Q: The target is a flavin oxidoreductase from the Terrabacteria group: MDEAALDVRELRNCFGRFATGVTVVTCAHEQGKHGFTANSFTSVSLDPPLVLVSVDRRTRALPFLKDNHFTINMLKEEQRSVAMHFAGKPETNPPFEWEGTRVKNSLAYIECEPWAEYDGGDHVLIVGKVKKFDYHDGVPLGFYSGNFSKVEPL

The starting binder is a nanobody: QVQLVESGGGMVQPGGSLRLSCAASGFTFSKYDMHWVRRAPGKGPEWVSTIKYDGSSTSYADSVEGRFTISRDNAKNTLYLQMNSLKPEDTALYYCAKESLTIDILGIAYWGQGTQVTVSS

Predicted starting complex, target first:
Amino acid sequence: MDEAALDVRELRNCFGRFATGVTVVTCAHEQGKHGFTANSFTSVSLDPPLVLVSVDRRTRALPFLKDNHFTINMLKEEQRSVAMHFAGKPETNPPFEWEGTRVKNSLAYIECEPWAEYDGGDHVLIVGKVKKFDYHDGVPLGFYSGNFSKVEPL
Amino acid sequence: QVQLVESGGGMVQPGGSLRLSCAASGFTFSKYDMHWVRRAPGKGPEWVSTIKYDGSSTSYADSVEGRFTISRDNAKNTLYLQMNSLKPEDTALYYCAKESLTIDILGIAYWGQGTQVTVSS
């Protein structure tokens, strides 16, 4: 037996030591709007202006991210319910309002066109080229050790 | 086949208490983080509470912290939610949810059928 196998539960716990913000990635298609919660956001480059998210291959939105503009919505601490909505089975009565493809009242918005995709094992690395962005005052929603967390200045 | 069966819901007056249970089968319960999620009339799902697979950590939505307590009994494959000081705003269909083991936030893959909690005078 190969003893190189990692304990994936412990690996997930190890990853959780890296505190992050929380985003919802949204897009529009002919049948409506779609979105999913992610904390895999990474700024990649300023020239060209690129960002990245890691997307589970089972995500229903994935096919649409490859061919359509999409928005990364960075959430505020009071938007935990929005994060939960997009992390579960989205319902017809969401706990937020749309503004185009934006989740209204988010901390920041990054509107992207598709740039590239790369194999990430059970995920796909989706790279977007930034076309428009906005950001606002507020306190971010954090995620740490598998839990939503408050973020406080030192 | 993953099965999650919630029970213990009902009608209570404001200030009352209820204890919800969720019987789990079809998977190794002790290896998965578990959640309570609720859906109020006319609203989307709202995360309520999370407990780690080994019971080592719990977390709560701001709206319920201090009033609700999540727990699990891994020997009985059962998840619990003790709800105290109930408010009309807590009226909802309450779901037990199993998290997938994934790098994603909340990777909730499976839900039970829900148990109704109604808080009214």

Where do they meet?

A: Numbering each chain sequentially, without an antibody scheme, the binder's CDR3 loop reaches a hydrophobic patch formed by target Val22, Phe143 and Phe148. The site also includes the target's polar Asn39, Ser40 and His123 and charged Arg9, Arg12, Asp56 and Lys89. All structures and binding changes here are computed, not measured.

Q: Does replacing binder tyrosine 53 with aspartate and isoleucine 105 with phenylalanine outperform the start?

A: No, it is predicted to underperform badly. In CDR2, Tyr53 rests against target Arg9 and hydrogen-bonds to Asn13, while CDR3's Ile105 occupies the hydrophobic patch. No reliable pose emerges, and neither replacement can be singled out. The start remains the incumbent, the best design so far.

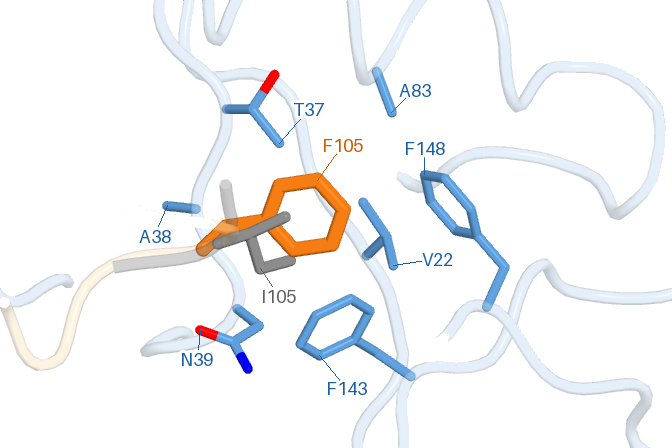
Isoleucine 105 to phenylalanine, with the old side chain gray, the new one orange, and target residues including Val22, Phe143 and Phe148 blue. In every panel, a dashed line is a polar contact in that particular model; a bond that most other predictions lack is treated as absent in the text.

Q: Would threonine 102 to tryptophan, aspartate 104 to histidine and leucine 106 to isoleucine make binding weaker or stronger?

A: Far weaker, the model predicts. The original CDR3 residues respectively hydrogen-bond to target Arg12, hydrogen-bond to His123, and touch Met84 and Ala87. The variant cannot be placed confidently, perhaps because of the added bulk.

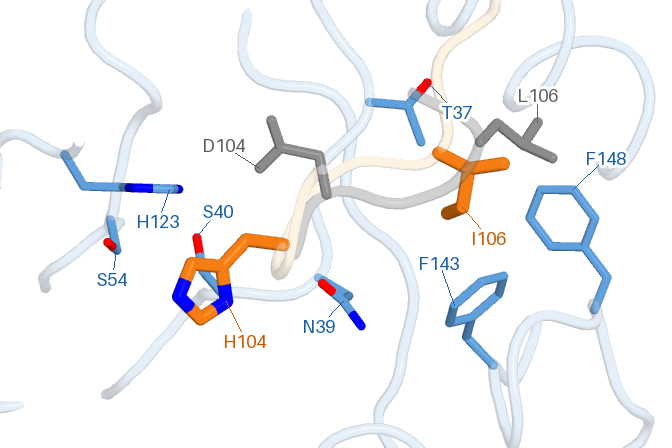
Aspartate 104 to histidine and leucine 106 to isoleucine, with target Asn39, Ser40 and His123.

Q: How does binding shift with isoleucine 105 to asparagine alone?

A: Sharply downward in the prediction, with no dependable pose. A polar amide probably makes a poor substitute for hydrocarbon against target Val22, Phe143 and Phe148.

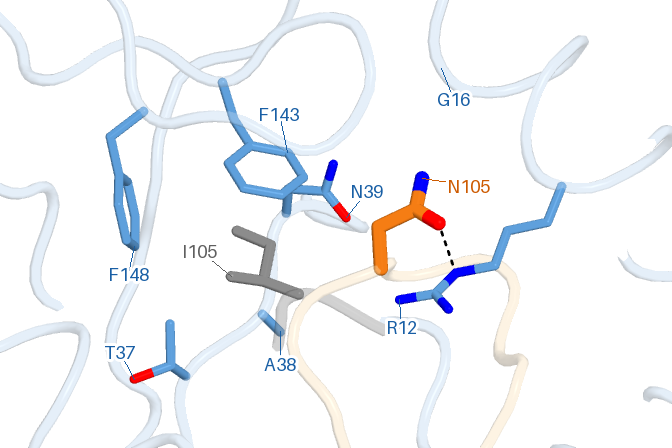
Isoleucine 105 to asparagine, with target Asn39, Phe143 and Phe148.

Q: Imagine lysine 31 to tyrosine, threonine 102 to serine and aspartate 104 to asparagine. How would affinity compare?

A: Predicted affinity is higher, making this the incumbent. In CDR1, Tyr31 keeps the backbone hydrogen bond to target Arg9, packs against it and bonds to Asp7. Ser102 retains its backbone bond to target Arg12 and adds a hydrogen bond to Asp56. Asn104 trades a bond to target His123 for bonds to Ser40 and the Asn39 and Ser54 backbones, and removes a negative charge near Asp56.

Elsewhere, binder Glu99 gains a salt bridge to target Lys89, while binder Asp33 loses one to target Arg9. Relieving repulsion plausibly helps, but the three replacements share the credit.

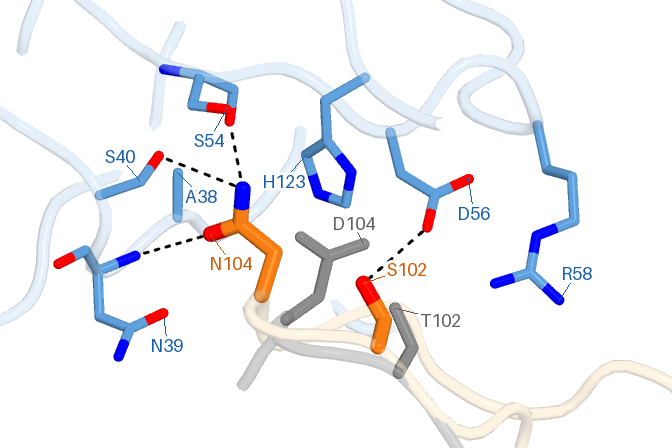
Aspartate 104 to asparagine and threonine 102 to serine, with target Asn39, Ser40, Ser54 and Asp56.

Q: Does tyrosine 53 to aspartate with isoleucine 103 to tyrosine beat this incumbent?

A: No, its predicted binding is far poorer. Tyr53's ring no longer lies against target Arg9, and a larger side chain replaces CDR3's Ile103, which nestles against target Phe15 and His123. Without a trustworthy pose, the cause stays open.

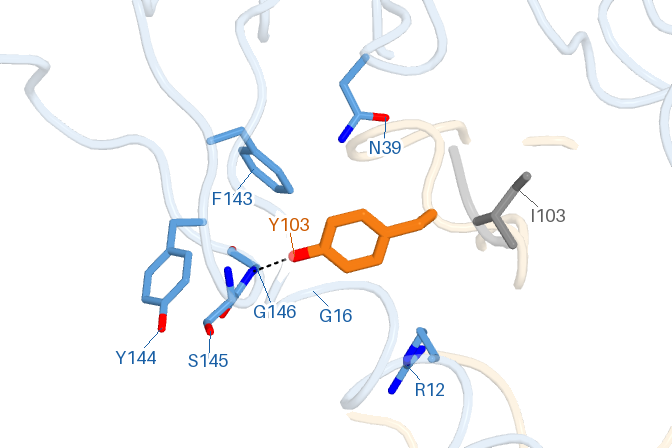
Isoleucine 103 to tyrosine, with target Arg12, Asn39 and Phe143.

Q: Weaker or stronger with lysine 52 to serine, asparagine 104 to threonine and glycine 107 to isoleucine?

A: Much weaker, by the computation. In the incumbent, CDR2's Lys52 bonds to the target's Gly146 backbone, Asn104 makes its polar network, and Gly107 grazes target Ala87. Lost hydrogen bonds or crowding could matter, but the new contacts are uncertain.

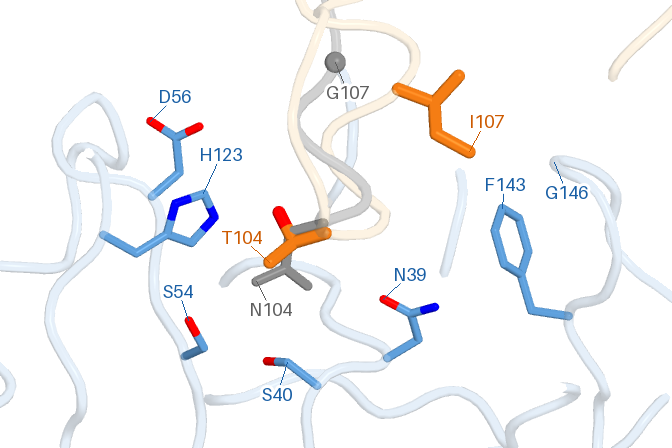
Asparagine 104 to threonine and glycine 107 to isoleucine, with target Asn39, Ser40 and Ser54.

Q: Does isoleucine 103 to leucine shift binding at all?

A: Modelled binding shifts steeply downward. Both isomers contact target Phe15 and His123. Binder Tyr31 loses its bond to target Asp7, and binder Asn104 swaps the target's Asn39 backbone for that of Asp56. These changes hardly explain so large a drop, though side-chain branching may matter.

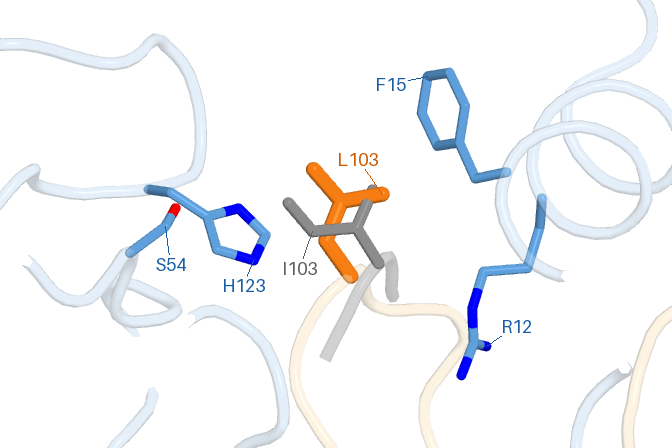
Isoleucine 103 to leucine, with target Phe15 and His123.

Q: Suppose the replacements are glutamate 99 to tryptophan and serine 102 to glutamate. What happens to affinity?

A: It is expected to be far lower, and no convincing pose appears. CDR3 gives up Glu99's salt bridge to target Lys89 and puts an acid where Ser102 bonds to target Asp56. Either could hurt.

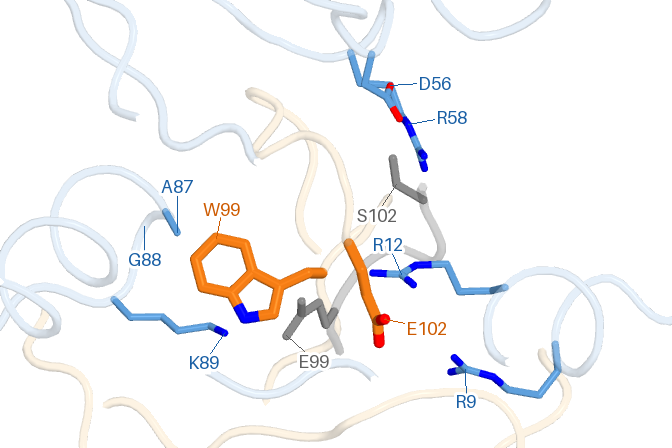
Serine 102 to glutamate and glutamate 99 to tryptophan, overlaid on the incumbent's pose, with target Arg12, Asp56 and Lys89.

Q: Is tyrosine 31 to glutamate with serine 57 to threonine an improvement?

A: No, it falls far behind in the prediction. Glu31 keeps the backbone bond to target Arg9 but loses the packing there and the bond to Asp7. In CDR2, Thr57 loses serine's faint contact with target Asn147. Binder Leu101 and Leu106 also lose contact with target Arg9 and Arg58, respectively. Thinner packing may contribute, though neither replacement is isolated.

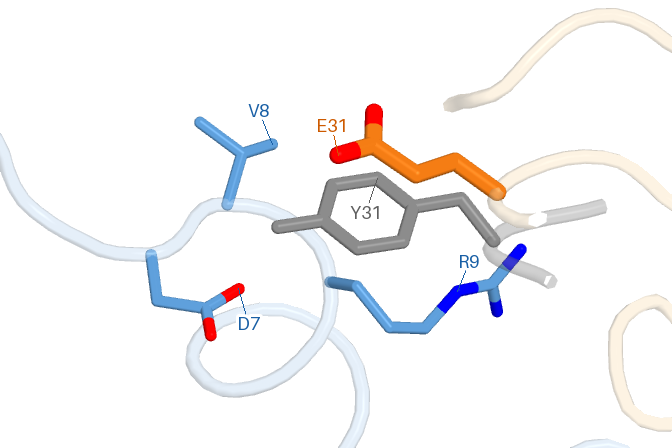
Tyrosine 31 to glutamate, with target Asp7, Val8 and Arg9.

Q: Would leucine 106 to glycine bind more weakly or more strongly?

A: More strongly, the model suggests, and it becomes the incumbent. Leu106 by now lies against target Asp56 and Arg58, whereas Gly106 makes a backbone hydrogen bond to target Lys89. Binder Ser100 loses its bond to target Arg58. Shedding a greasy side chain among charged neighbours may let the loop settle.

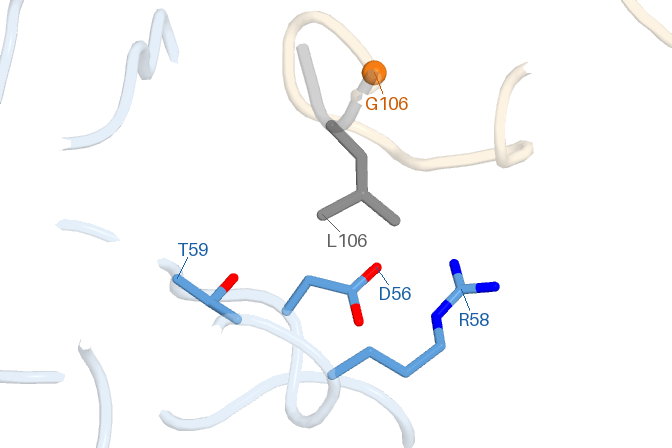
Leucine 106 to glycine, with target Asp56, Arg58 and Thr59.

Q: Which way does binding move with serine 57 to leucine, leucine 101 to tryptophan and isoleucine 105 to glutamine?

A: Far downward, as modelled, with no credible placement. Ser57 only brushes target Asn147, but CDR3's Leu101 fits against target Val8, Arg9 and Arg12, and Ile105 fills the hydrophobic patch. Glutamine there echoes the earlier asparagine, although all three replacements may contribute.

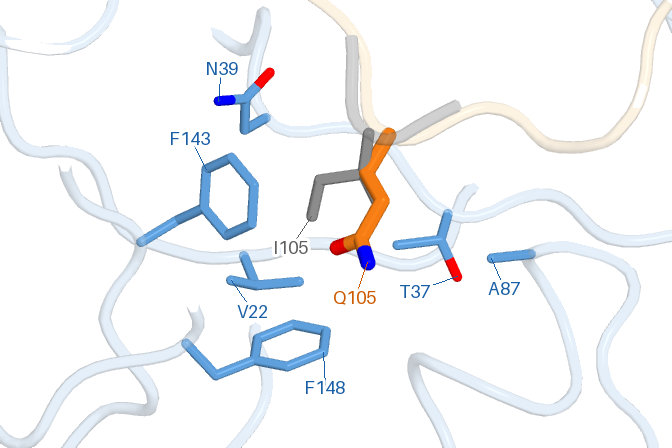
Isoleucine 105 to glutamine, with target Val22, Phe143 and Phe148.

Q: Picture a design differing only by lysine 52 to serine. How does its affinity compare?

A: Predicted affinity is lower than the incumbent's. Lysine bonds to the target's Gly146 backbone, while serine, presumably too short, makes no lasting contact.

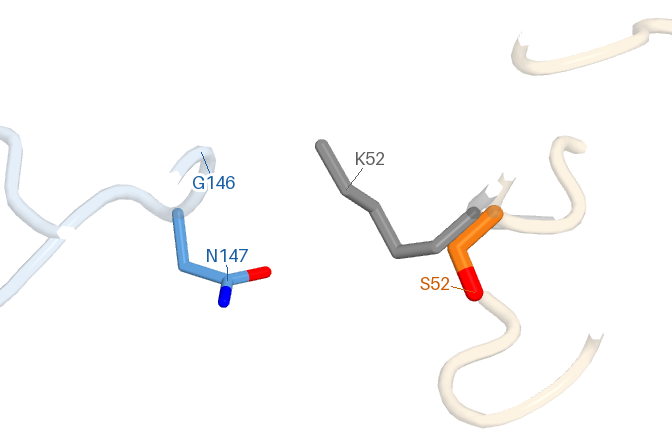
Lysine 52 to serine, with target Gly146 and Asn147.

Q: Does histidine 35 to aspartate with glycine 107 to serine outperform the incumbent?

A: Yes, it is predicted to, and both carry forward. In CDR1, His35 merely leans on target Lys89, whereas Asp35 forms a salt bridge with it. Ser107 firms up glycine's marginal contact with target Ala87, although binder Ser102 loses its bond to target Asp56. Charge pairing and closer packing could both help.

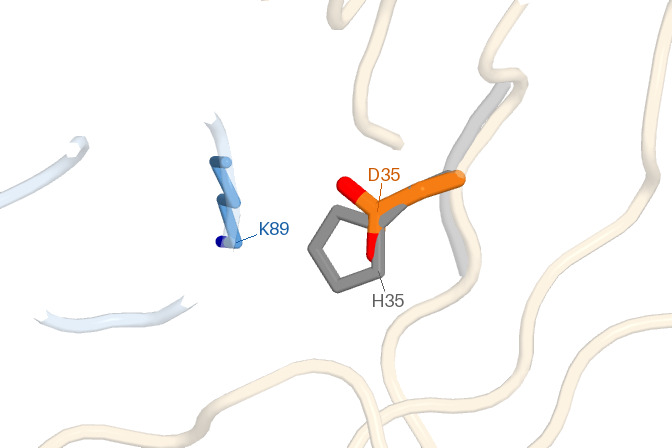
Histidine 35 to aspartate, with target Lys89.

Q: Does tyrosine 31 to aspartate weaken or strengthen binding?

A: Probably neither; the predictions are roughly equal, so Tyr31 stays. Asp31 keeps the packing and backbone bond with target Arg9, but loses Val8 and faces Asp7 with a like charge instead of a hydrogen bond. Negative charge alone thus seems unlikely to explain the earlier Glu31 design.

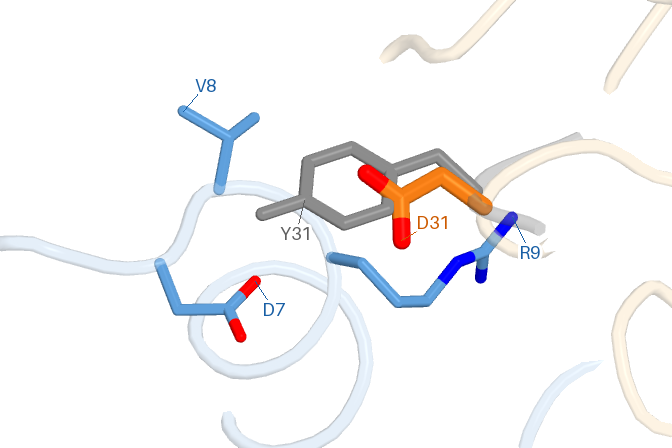
Tyrosine 31 to aspartate, with target Asp7, Val8 and Arg9.

Q: How does binding shift with glycine 106 to tryptophan?

A: Downward, in the model, so glycine stays. Gly106 now just skims target Ala87 and Lys89. Tryptophan presses against target Lys89 and Phe148, and hydrogen bonds appear elsewhere, but binder Tyr31 and Ser107 lose their packing against target Val8 and Ala87. Bulk here may displace the binder.

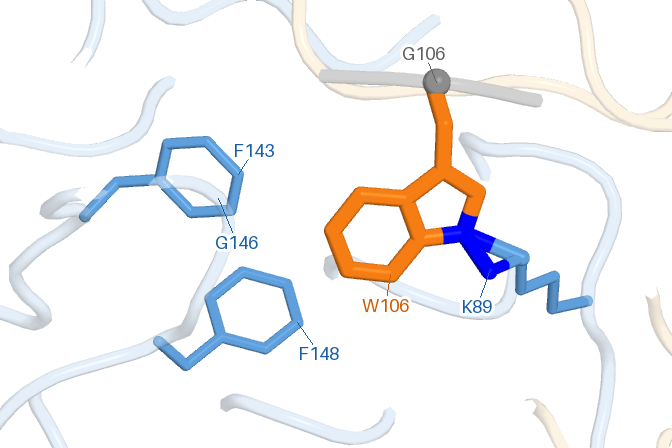
Glycine 106 to tryptophan, with target Lys89, Phe143 and Phe148.

Q: Which design comes out best overall?

A: The one carrying Tyr31, Asp35, Ser102, Asn104, Gly106 and Ser107: QVQLVESGGGMVQPGGSLRLSCAASGFTFSYYDMDWVRRAPGKGPEWVSTIKYDGSSTSYADSVEGRFTISRDNAKNTLYLQMNSLKPEDTALYYCAKESLSINIGSIAYWGQGTQVTVSS

It is predicted to bind far better than the start, with a confidently modelled interface.

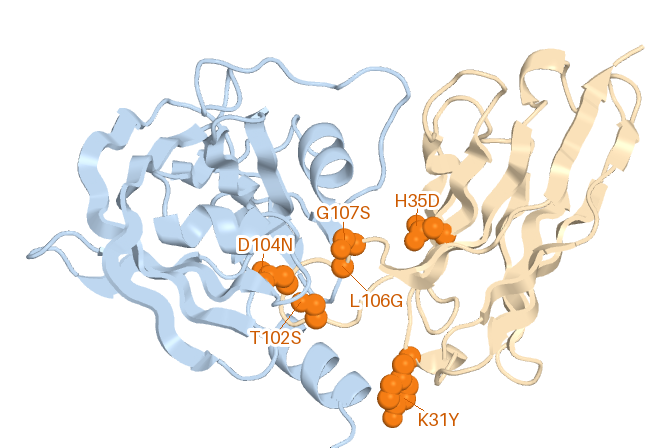
The final complex, with the target pale blue, the binder pale orange, and side chains differing from the start as orange spheres.

Q: What does this target want from a binder?

A: The predictions favor isoleucine at binder position 103, against target Phe15 and His123, and at 105, against target Val22, Phe143 and Phe148. Between them, neutral Asn104 bonds to target Asn39, Ser40, Ser54 and His123. Small residues suit binder positions 102, 106 and 107, acids at 35 and 99 pair with target Lys89, and long Lys52 reaches target Gly146. Binder Tyr31, Tyr53 and Leu101 pack around target Arg9, though position 31 also accepts aspartate.

Single replacements argue against leucine at 103, a polar amide at 105, bulk at 106 and shortening Lys52. The other preferences rest on contacts and combined replacements, so they are less certain.